# Nanobody mutations against a type II secretion system protein

Target, a type II secretion system protein: MTLIGMSMFAVSGYREWQRGSEAARVLRMVYNAQRTYLAEHPTESVSSLTATKVIPYLSDNSSVMPTAIAIDGSDLTVKVSVSPPVLVDDDGNDYDPSGDTDDGLWDVGG

Starting nanobody, numbered sequentially along the chain: QVQLQESGGGLVQAGGSLRLSCAASGSISSSDPMGWYRQAPGKQREFVAISQGSSAKYAGSVKGRFTISRDNAKNTVYLQMNSLEPEDTAVYYCNVDKGSREYWGQGTQVTVSA

The predicted pose of the binder on its target:
């Protein structure tokens, strides 16, 4: 497998890396909020989580669930009913363009 | 089954204060989070404050100005809103988190004039 497009897309590659890295930071904050909520509600499962339940536990004191940006600049929302949390597109499909859930780009990382 | 009734909204000048109340009917534990969200026209609903047990959490935009308190004997949560700003204008909703089920009130209008 060749390293396709890295040198040919240096400017767009930086923007995409920036978006993926920022998305990962958002997901890590939400992940910590999920863990805090579940620790305080030990009989609840991840599947019962909603944005309403998680928002009060965000470390930045945000009043809304944060969003992230896809490679193409479109908005992504956080799916909080799985752990670690994932990003979804407008159709509700999971979004991780790298395909590697541990690389820290549009995922929580390792 | 839980029903929530908000009260205490109204019109107030900037710098003023209001106290909102939310009375819950039905079975509520002190460990069930109760709190407040708000929604201004054209904006998404925003977290304001939540009370659970002896703990309280606040959105950054209201921290230091708003205080949530709770009377577990009356199943009632209060929101004391001080130093009100026009940006606080919204419908304020009470919420109770009963695990997998969330309950919401009908909302009470708060309007802060410049």
């Amino acid at each position: 497998m060749t390293l396709i497009g890295m040198s040919m897309f240096a400017v767009s590659g930086y923007r995409e890396w920036q978006r993926g890295s920022e998305a990962a930071r958002v997901l890590r904050m939400v992940y910590n909020a999920q863990r805090t909520y579940l620790a305080e509600h030990p009989t609840e499962s991840v599947s019962s989580l909603t944005a309403t339940k998680v928002i009060p536990y965000l470390s930045d004191n945000s009043s809304v669930m944060p969003t992230a940006i896809a490679i193409d600049g479109s908005d992504l929302t956080v799916k909080v009913s799985v752990s670690p949390p994932v990003l979804v597109d407008d159709d509700g499909n999971d979004y991780d363009p790298s395909g590697d859930t541990d690389d820290g780009l549009w995922d929580v990382g390792g | 089954q839980v029903q929530l009734q908000e009260s205490g909204g109204g019109l107030v000048q900037a710098g003023g204060s209001l106290r909102l109340s939310c009375a819950a009917s039905g079975s509520i534990s002190s460990s069930d989070p109760m709190g407040w969200y708000r929604q201004a026209p054209g904006k998404q609903r925003e977290f304001v404050a939540i009370s659970q047990g002896s703990s309280a959490k606040y959105a950054g935009s209201v921290k230091g100005r708003f205080t949530i308190s709770r009377d577990n004997a009356k199943n009632t949560v209060y929101l004391q809103m001080n130093s009100l700003e026009p940006e606080d204008t919204a419908v304020y909703y009470c919420n109770v988190d009963k695990g997998s089920r969330e309950y919401w009130g009908q909302g009470t209008q708060v309007t802060v004039s410049a």

All structures and binding effects here are model predictions, and experiments might show something different.

## CDR3 and CDR2 around target K53 and P56

Step 1 introduced G99H and S100N into CDR3 of the starting nanobody, the first baseline, and predicted affinity fell sharply. Binder G99 had hydrogen-bonded to target K53 through its backbone, while S100 had only grazed target S48 and K53. The variant could not be placed reliably on the target, perhaps because the larger side chains disturbed this turn.

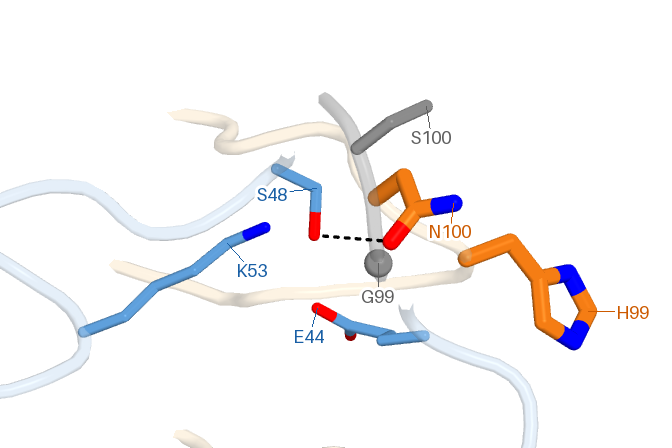
G99H and S100N near target E44, S48 and K53, with old side chains in gray, new ones in orange and target residues in blue. Throughout, dashed lines are the polar contacts of just the one model drawn; the description keeps to bonds found in a majority of the models.

In step 2, K57G in CDR2 with E102D in CDR3 was predicted to be strongly deleterious. Binder K57 had rested against target P56 and Y57, and E102 had hydrogen-bonded to target T50 while lying against T50, T52 and K53. No dependable complex emerged. Glycine removes a side chain and aspartate keeps the charge with less reach, so either could have left a gap.

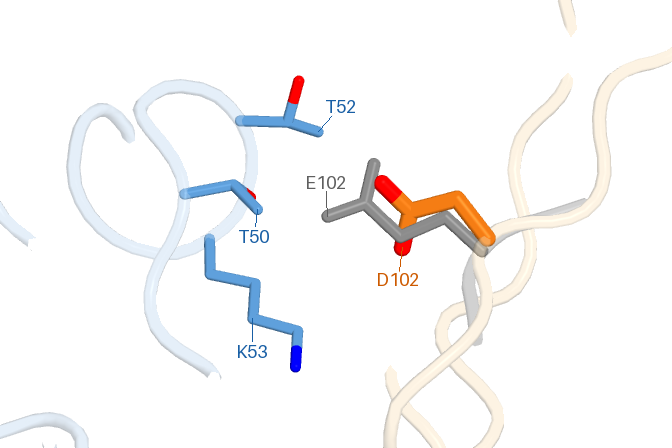
E102D laid onto the baseline pose, with target T50, T52 and K53.

Step 3 combined K57D with D97F and was predicted to bind much worse. Binder D97, in CDR3, had formed a salt bridge with target K53 and a hydrogen bond with target Y37, although it sat near the like-charged target E44. Phenylalanine can make neither bond, and K57D shortened a contacting side chain while reversing its charge. The binding mode became uncertain, leaving the two effects unresolved.

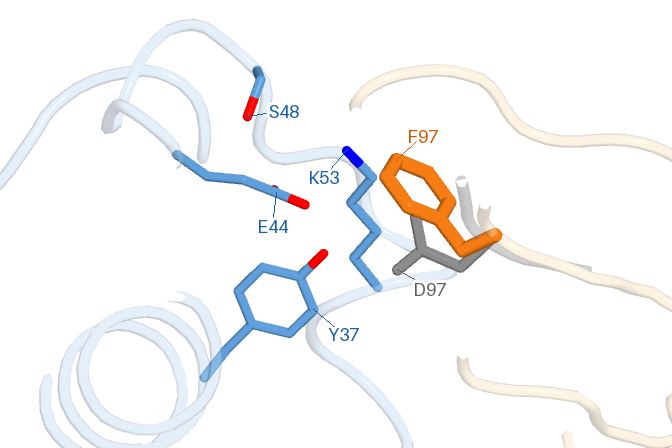
D97F superimposed on the baseline pose, among target Y37, E44, S48 and K53.

With I50T in CDR2 and S100E in step 4, predicted binding was weaker. Binder I50 had made a nonpolar contact with target P56, which the smaller, polar threonine hardly reached, and E100 found no lasting partner. The nanobody shifted, bringing its P33 against target K53 and its Q52 into a hydrogen bond with target Y37. In exchange it lost the Q52 bond to target Y57, the A59 contact with target S63 and the G60 backbone bond to target N61.

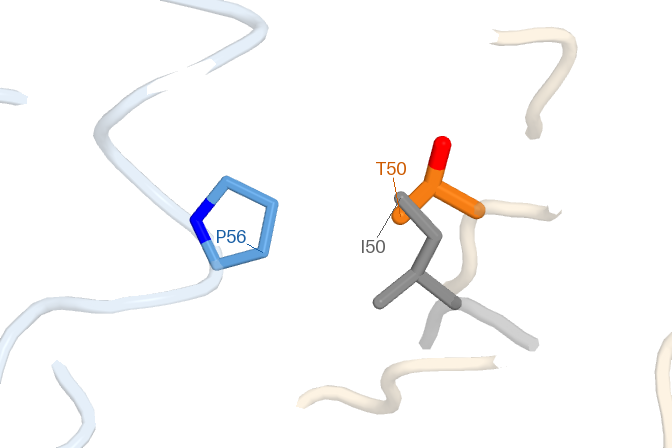
I50T beside target P56.

Step 5, K57F with G99Q, was predicted to be roughly neutral. The nanobody nevertheless bound in a different pose, with F57 against target G13, E16, W17 and L105 instead of P56 and Y57. Binder Q99 kept no consistent contact, so the backbone bond to target K53 was gone. The result therefore said little about whether either residue suited the original site, and neither was retained.

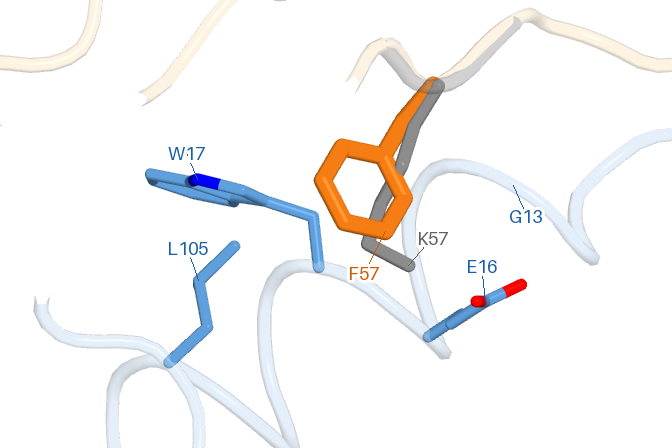
K57F with target G13, E16, W17 and L105, the old binder laid onto the new pose.

G99Y and E102L, paired in step 6, were predicted to diminish binding greatly. Leucine is close to glutamate in size but cannot hydrogen-bond to target T50, and tyrosine put a large ring on the residue whose backbone had held target K53. The model found no convincing arrangement of the two proteins.

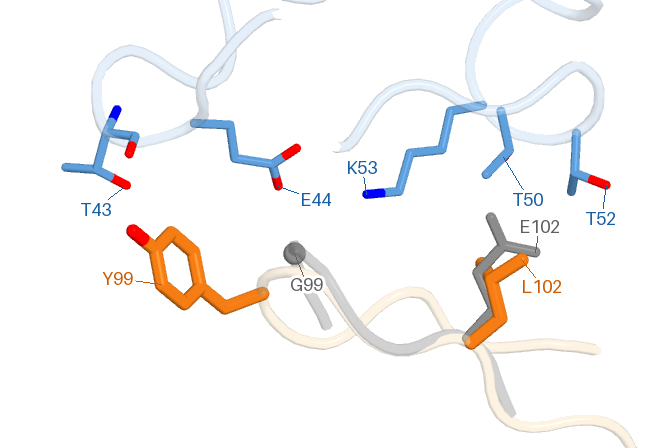
G99Y and E102L placed on the baseline pose, with target T43, E44, T50, T52 and K53.

Step 7 made Y58Q in CDR2 together with E102Y, and predicted affinity dropped steeply. Binder Y58 had only brushed target N61, whereas E102 had engaged target T50, T52 and K53. Replacing that flexible acid with a rigid ring may have been costly, but without a trustworthy pose, an effect of Y58Q on the nanobody itself could not be excluded.

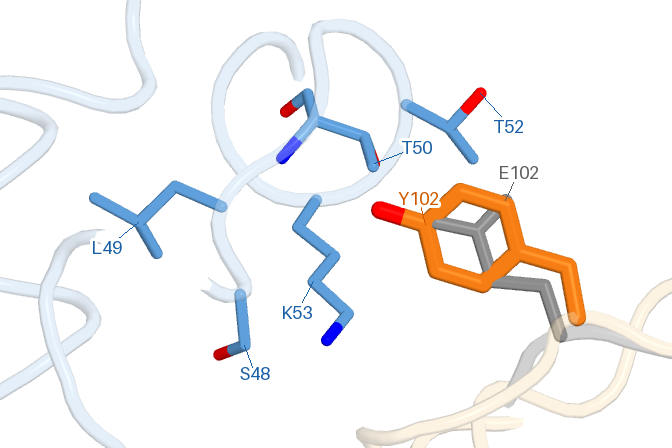
E102Y overlaid on the baseline pose, near target S48, L49, T50, T52 and K53.

## CDR3 near target T52 and its flanking residues

In step 8, N95L and D97Q in CDR3 were predicted to be strongly beneficial. Binder N95 had scarcely reached target T52, whereas leucine settled against it. Q97 gave up the salt bridge to target K53 and the hydrogen bond to target Y37, keeping only light contacts, but it also removed a negative charge near target E44. Binder framework E46 gained a hydrogen bond to target S63. Better nonpolar contact and reduced repulsion may both have contributed, and the pair became the new baseline.

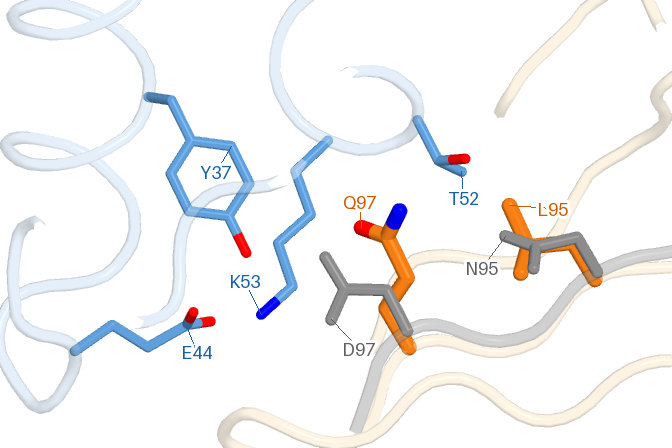
N95L and D97Q with target Y37, E44, T52 and K53.

Step 9 added I50V and G99I to this baseline, and predicted binding was far weaker. Valine shortened the side chain that met target P56. Binder G99 now only skimmed target E44 and K53, so a branched residue there may have restricted the loop more than it broke contacts. The complex was too uncertain to test either idea.

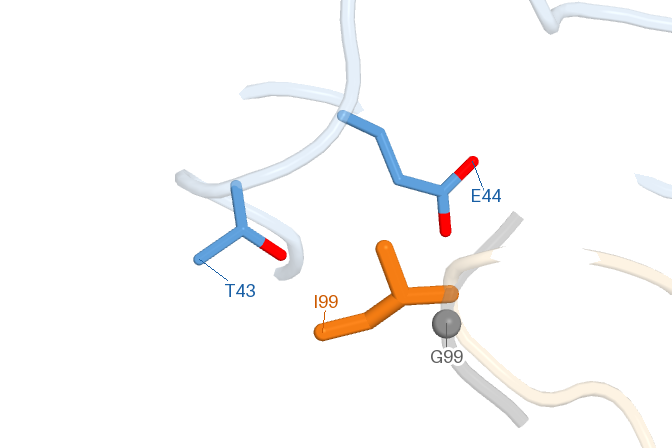
G99I set on the baseline pose, next to target T43 and E44.

The step 10 variant, Q97G with S100H, was predicted to bind considerably worse. Glycine lost the light contacts of Q97 with target Y37, T52 and K53. Binder S100, which in this baseline supplied the backbone hydrogen bond to target K53, became a histidine lying against target S48 instead. Binder E102 gained a bond to target T52, but G60 lost its bond to target N61, suggesting that the disturbance spread beyond CDR3.

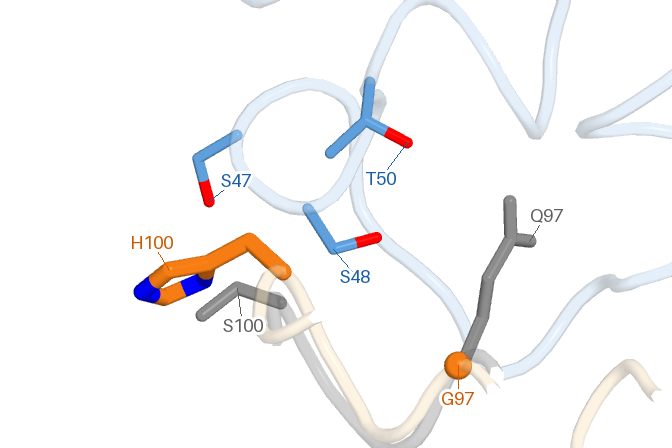
Q97G and S100H with target S47, S48 and T50, the old binder laid onto the new pose.

For K57D with Q97Y in step 11, predicted affinity fell heavily. The contacts of binder K57 with target P56 and Y57, and the faint ones of Q97, gave way to an ill-defined complex. As in step 3, an acid at binder position 57 came with an aromatic ring at 97, so their effects again could not be separated.

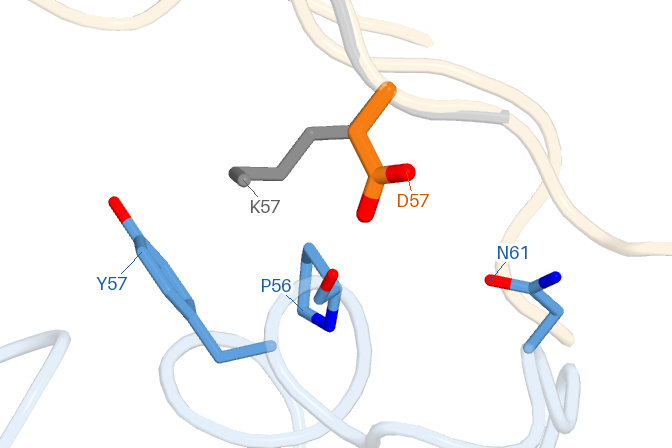
K57D laid onto the baseline pose, with target P56, Y57 and N61.

Step 12 paired Y58Q with S100M and was predicted to be highly deleterious. Binder Q58 lost the tyrosine's marginal contact with target N61, and M100 leaned on target S48 without the backbone bond to K53. Histidine had made the same exchange in step 10, suggesting that large side chains at position 100 draw the loop away from that bond.

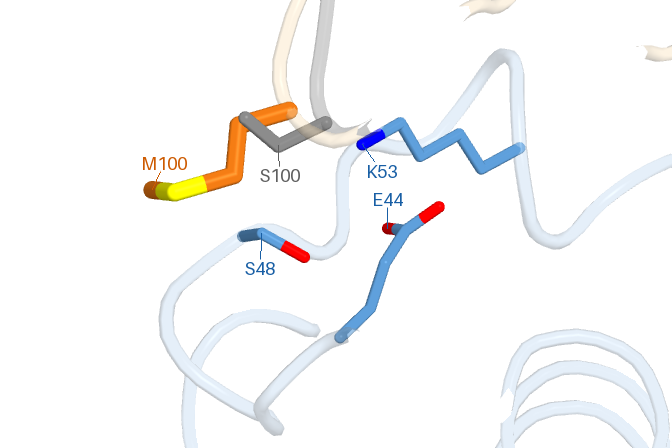
S100M near target E44, S48 and K53.

## CDR loops near target E40 to E44

Step 13 introduced S54R and K57R in CDR2, which were predicted to boost binding. Binder R57 preserved the lysine's contacts with target P56 and Y57 and added a salt bridge to target E40, plausibly through arginine's longer reach and broader charged group. Position 54 had no persistent target contact before or after. The contacts thus pointed to R57, although neither mutation was tested alone. Both were carried into the new baseline.

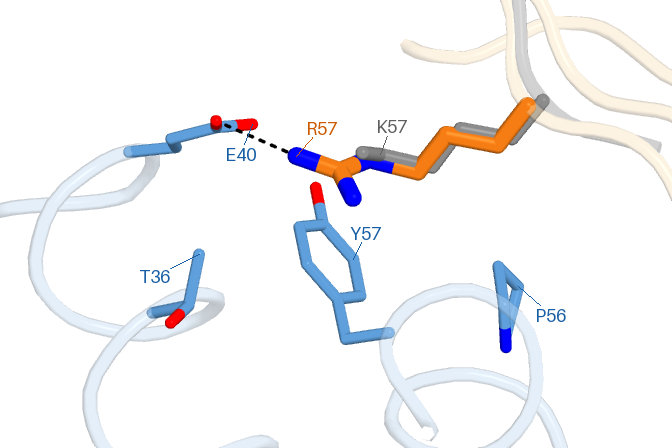
K57R with target T36, E40, P56 and Y57.

With P33D in CDR1 and G99K in step 14, predicted affinity fell. Both residues had been peripheral, and both gained contacts: D33 hydrogen-bonded to target H41, while K99 lay along target T43 and E44 and bonded to the T43 backbone and, through its own backbone, to target K53. Binder Q97 also moved against K53. However, binder Q52 lost its bond to target H41, L95 its contact with target T52, and S100 its bond to K53. The new interactions apparently displaced more useful ones.

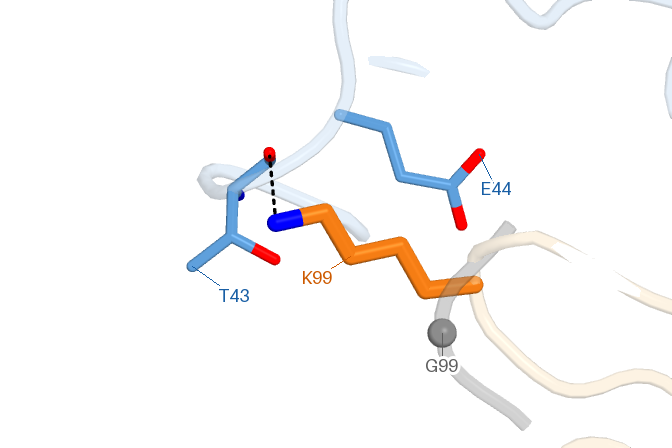
G99K alongside target T43 and E44.

Step 15, G99S with S100K, was predicted to diminish binding substantially. Binder S99 grazed target E44 much as glycine had, but K100 lacked the backbone bond to target K53 and only skirted T43 and K53. Binder L95 lost its contact with target T52, and E102 no longer lay closely against target T50. A positive charge near K53 or a less pliable turn could have unseated the loop.

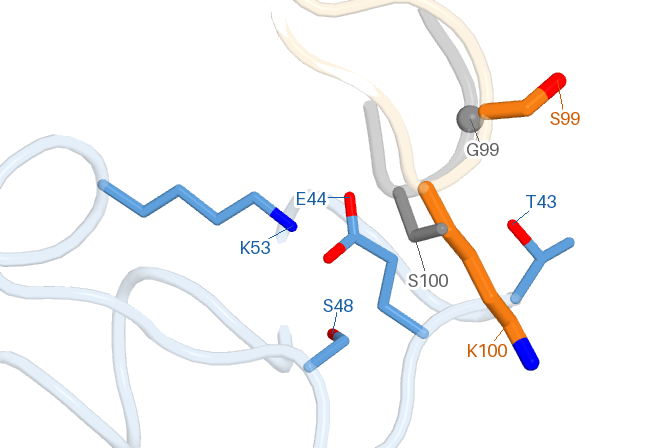
G99S and S100K with target T43, E44, S48 and K53.

## CDR2 and CDR3 along target T50 to S63

In step 16, the CDR2 mutations I50V and A59E gave much weaker predicted binding. Binder I50 had rested on target P56 and A59 on target S63, and the variant had no reliable docking position. Valine may have underfilled the first contact, while a long, charged glutamate may have crowded the second.

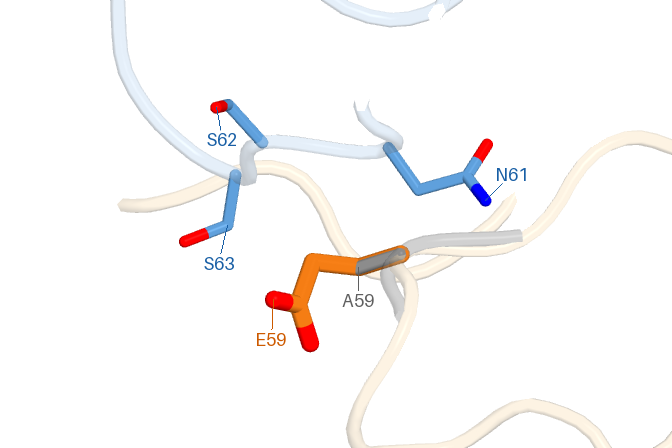
A59E superimposed on the baseline pose, beside target N61, S62 and S63.

G99Y with E102Q, in step 17, was predicted to bind far worse. Glutamine keeps the shape of binder E102 and could in principle still hydrogen-bond to target T50, but it lacks the negative charge near target K53. Tyrosine replaced a glycine that had only brushed target E44. With no credible pose, the effect of charge could not be distinguished from that of bulk.

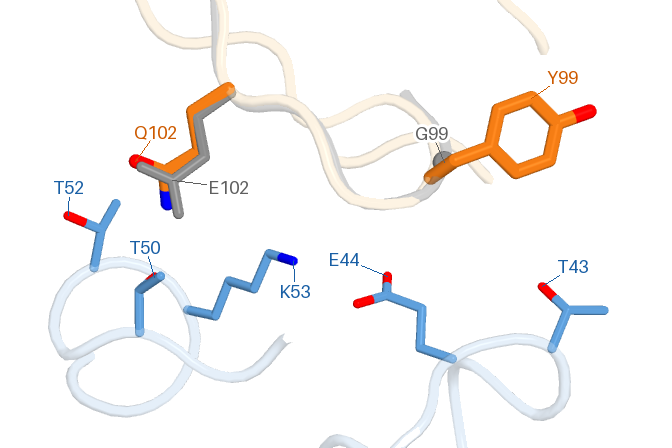
G99Y and E102Q overlaid on the baseline pose, with target T43, E44, T50, T52 and K53.

Step 18 combined G99V with E102P, and predicted affinity declined sharply. Proline cannot reproduce the side-chain bond from binder E102 to target T50, and both new residues limit backbone freedom in CDR3. The placement of the nanobody was again uncertain.

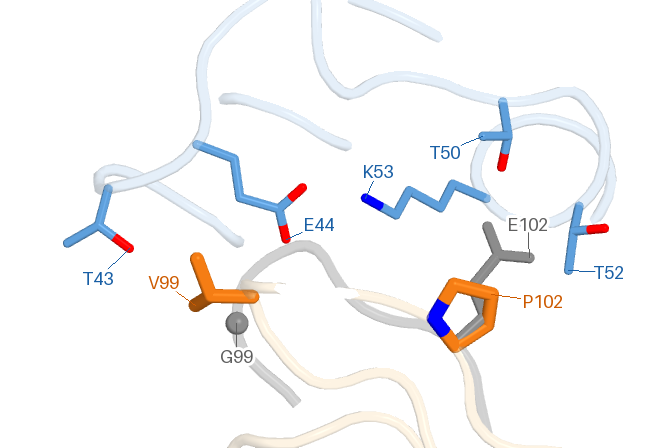
G99V and E102P placed on the baseline pose, near target T43, E44, T50, T52 and K53.

## The interface as a whole

The best design was the step 13 variant, carrying S54R, K57R, N95L and D97Q. It was predicted to bind far better than the starting nanobody, with a confidently modelled interface.

Its sequence: QVQLQESGGGLVQAGGSLRLSCAASGSISSSDPMGWYRQAPGKQREFVAISQGRSARYAGSVKGRFTISRDNAKNTVYLQMNSLEPEDTAVYYCLVQKGSREYWGQGTQVTVSA

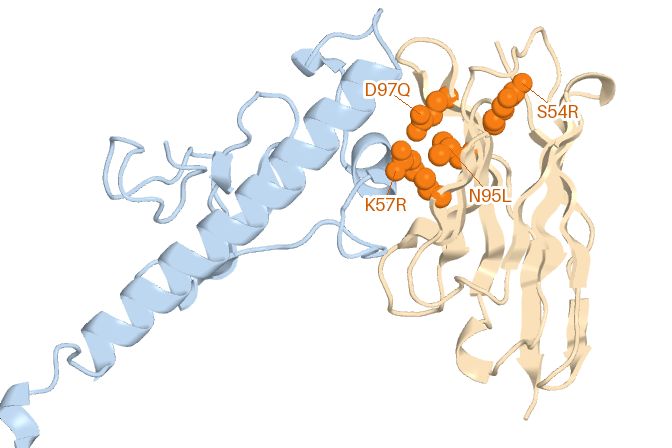
The final complex, with the target in pale blue, the binder in pale orange and side chains that differ from the start as orange spheres.

The predictions favored nonpolar cover for target T52, supplied by binder L95 with framework Y37 and W104, and for target P56, supplied by binder F47 and I50. They favored a long, positive side chain at binder 57, reaching target E40 across P56 and Y57, and a neutral glutamine at 97 alongside L95. Polar anchors ran from binder E102 to target T50, from the S100 backbone to target K53, and from Q52 to target H41 and Y57. Binder E46, F47, A59 and G60 held the target loop around N61 and S63.

Within this pose, the predictions favored keeping G99 and S100 small and retaining glutamate at 102, every replacement of which came with an unreliable complex. They disfavored variants with a smaller residue at binder 50, glycine or aspartate at 57, glutamine at 58, glutamate at 59, or glycine or an aromatic ring at 97. Because all mutations came in pairs, these preferences remain inferences. Overall, the predictions favored additions that left the contacts with target T52 and P56 and a backbone bond to K53 in place.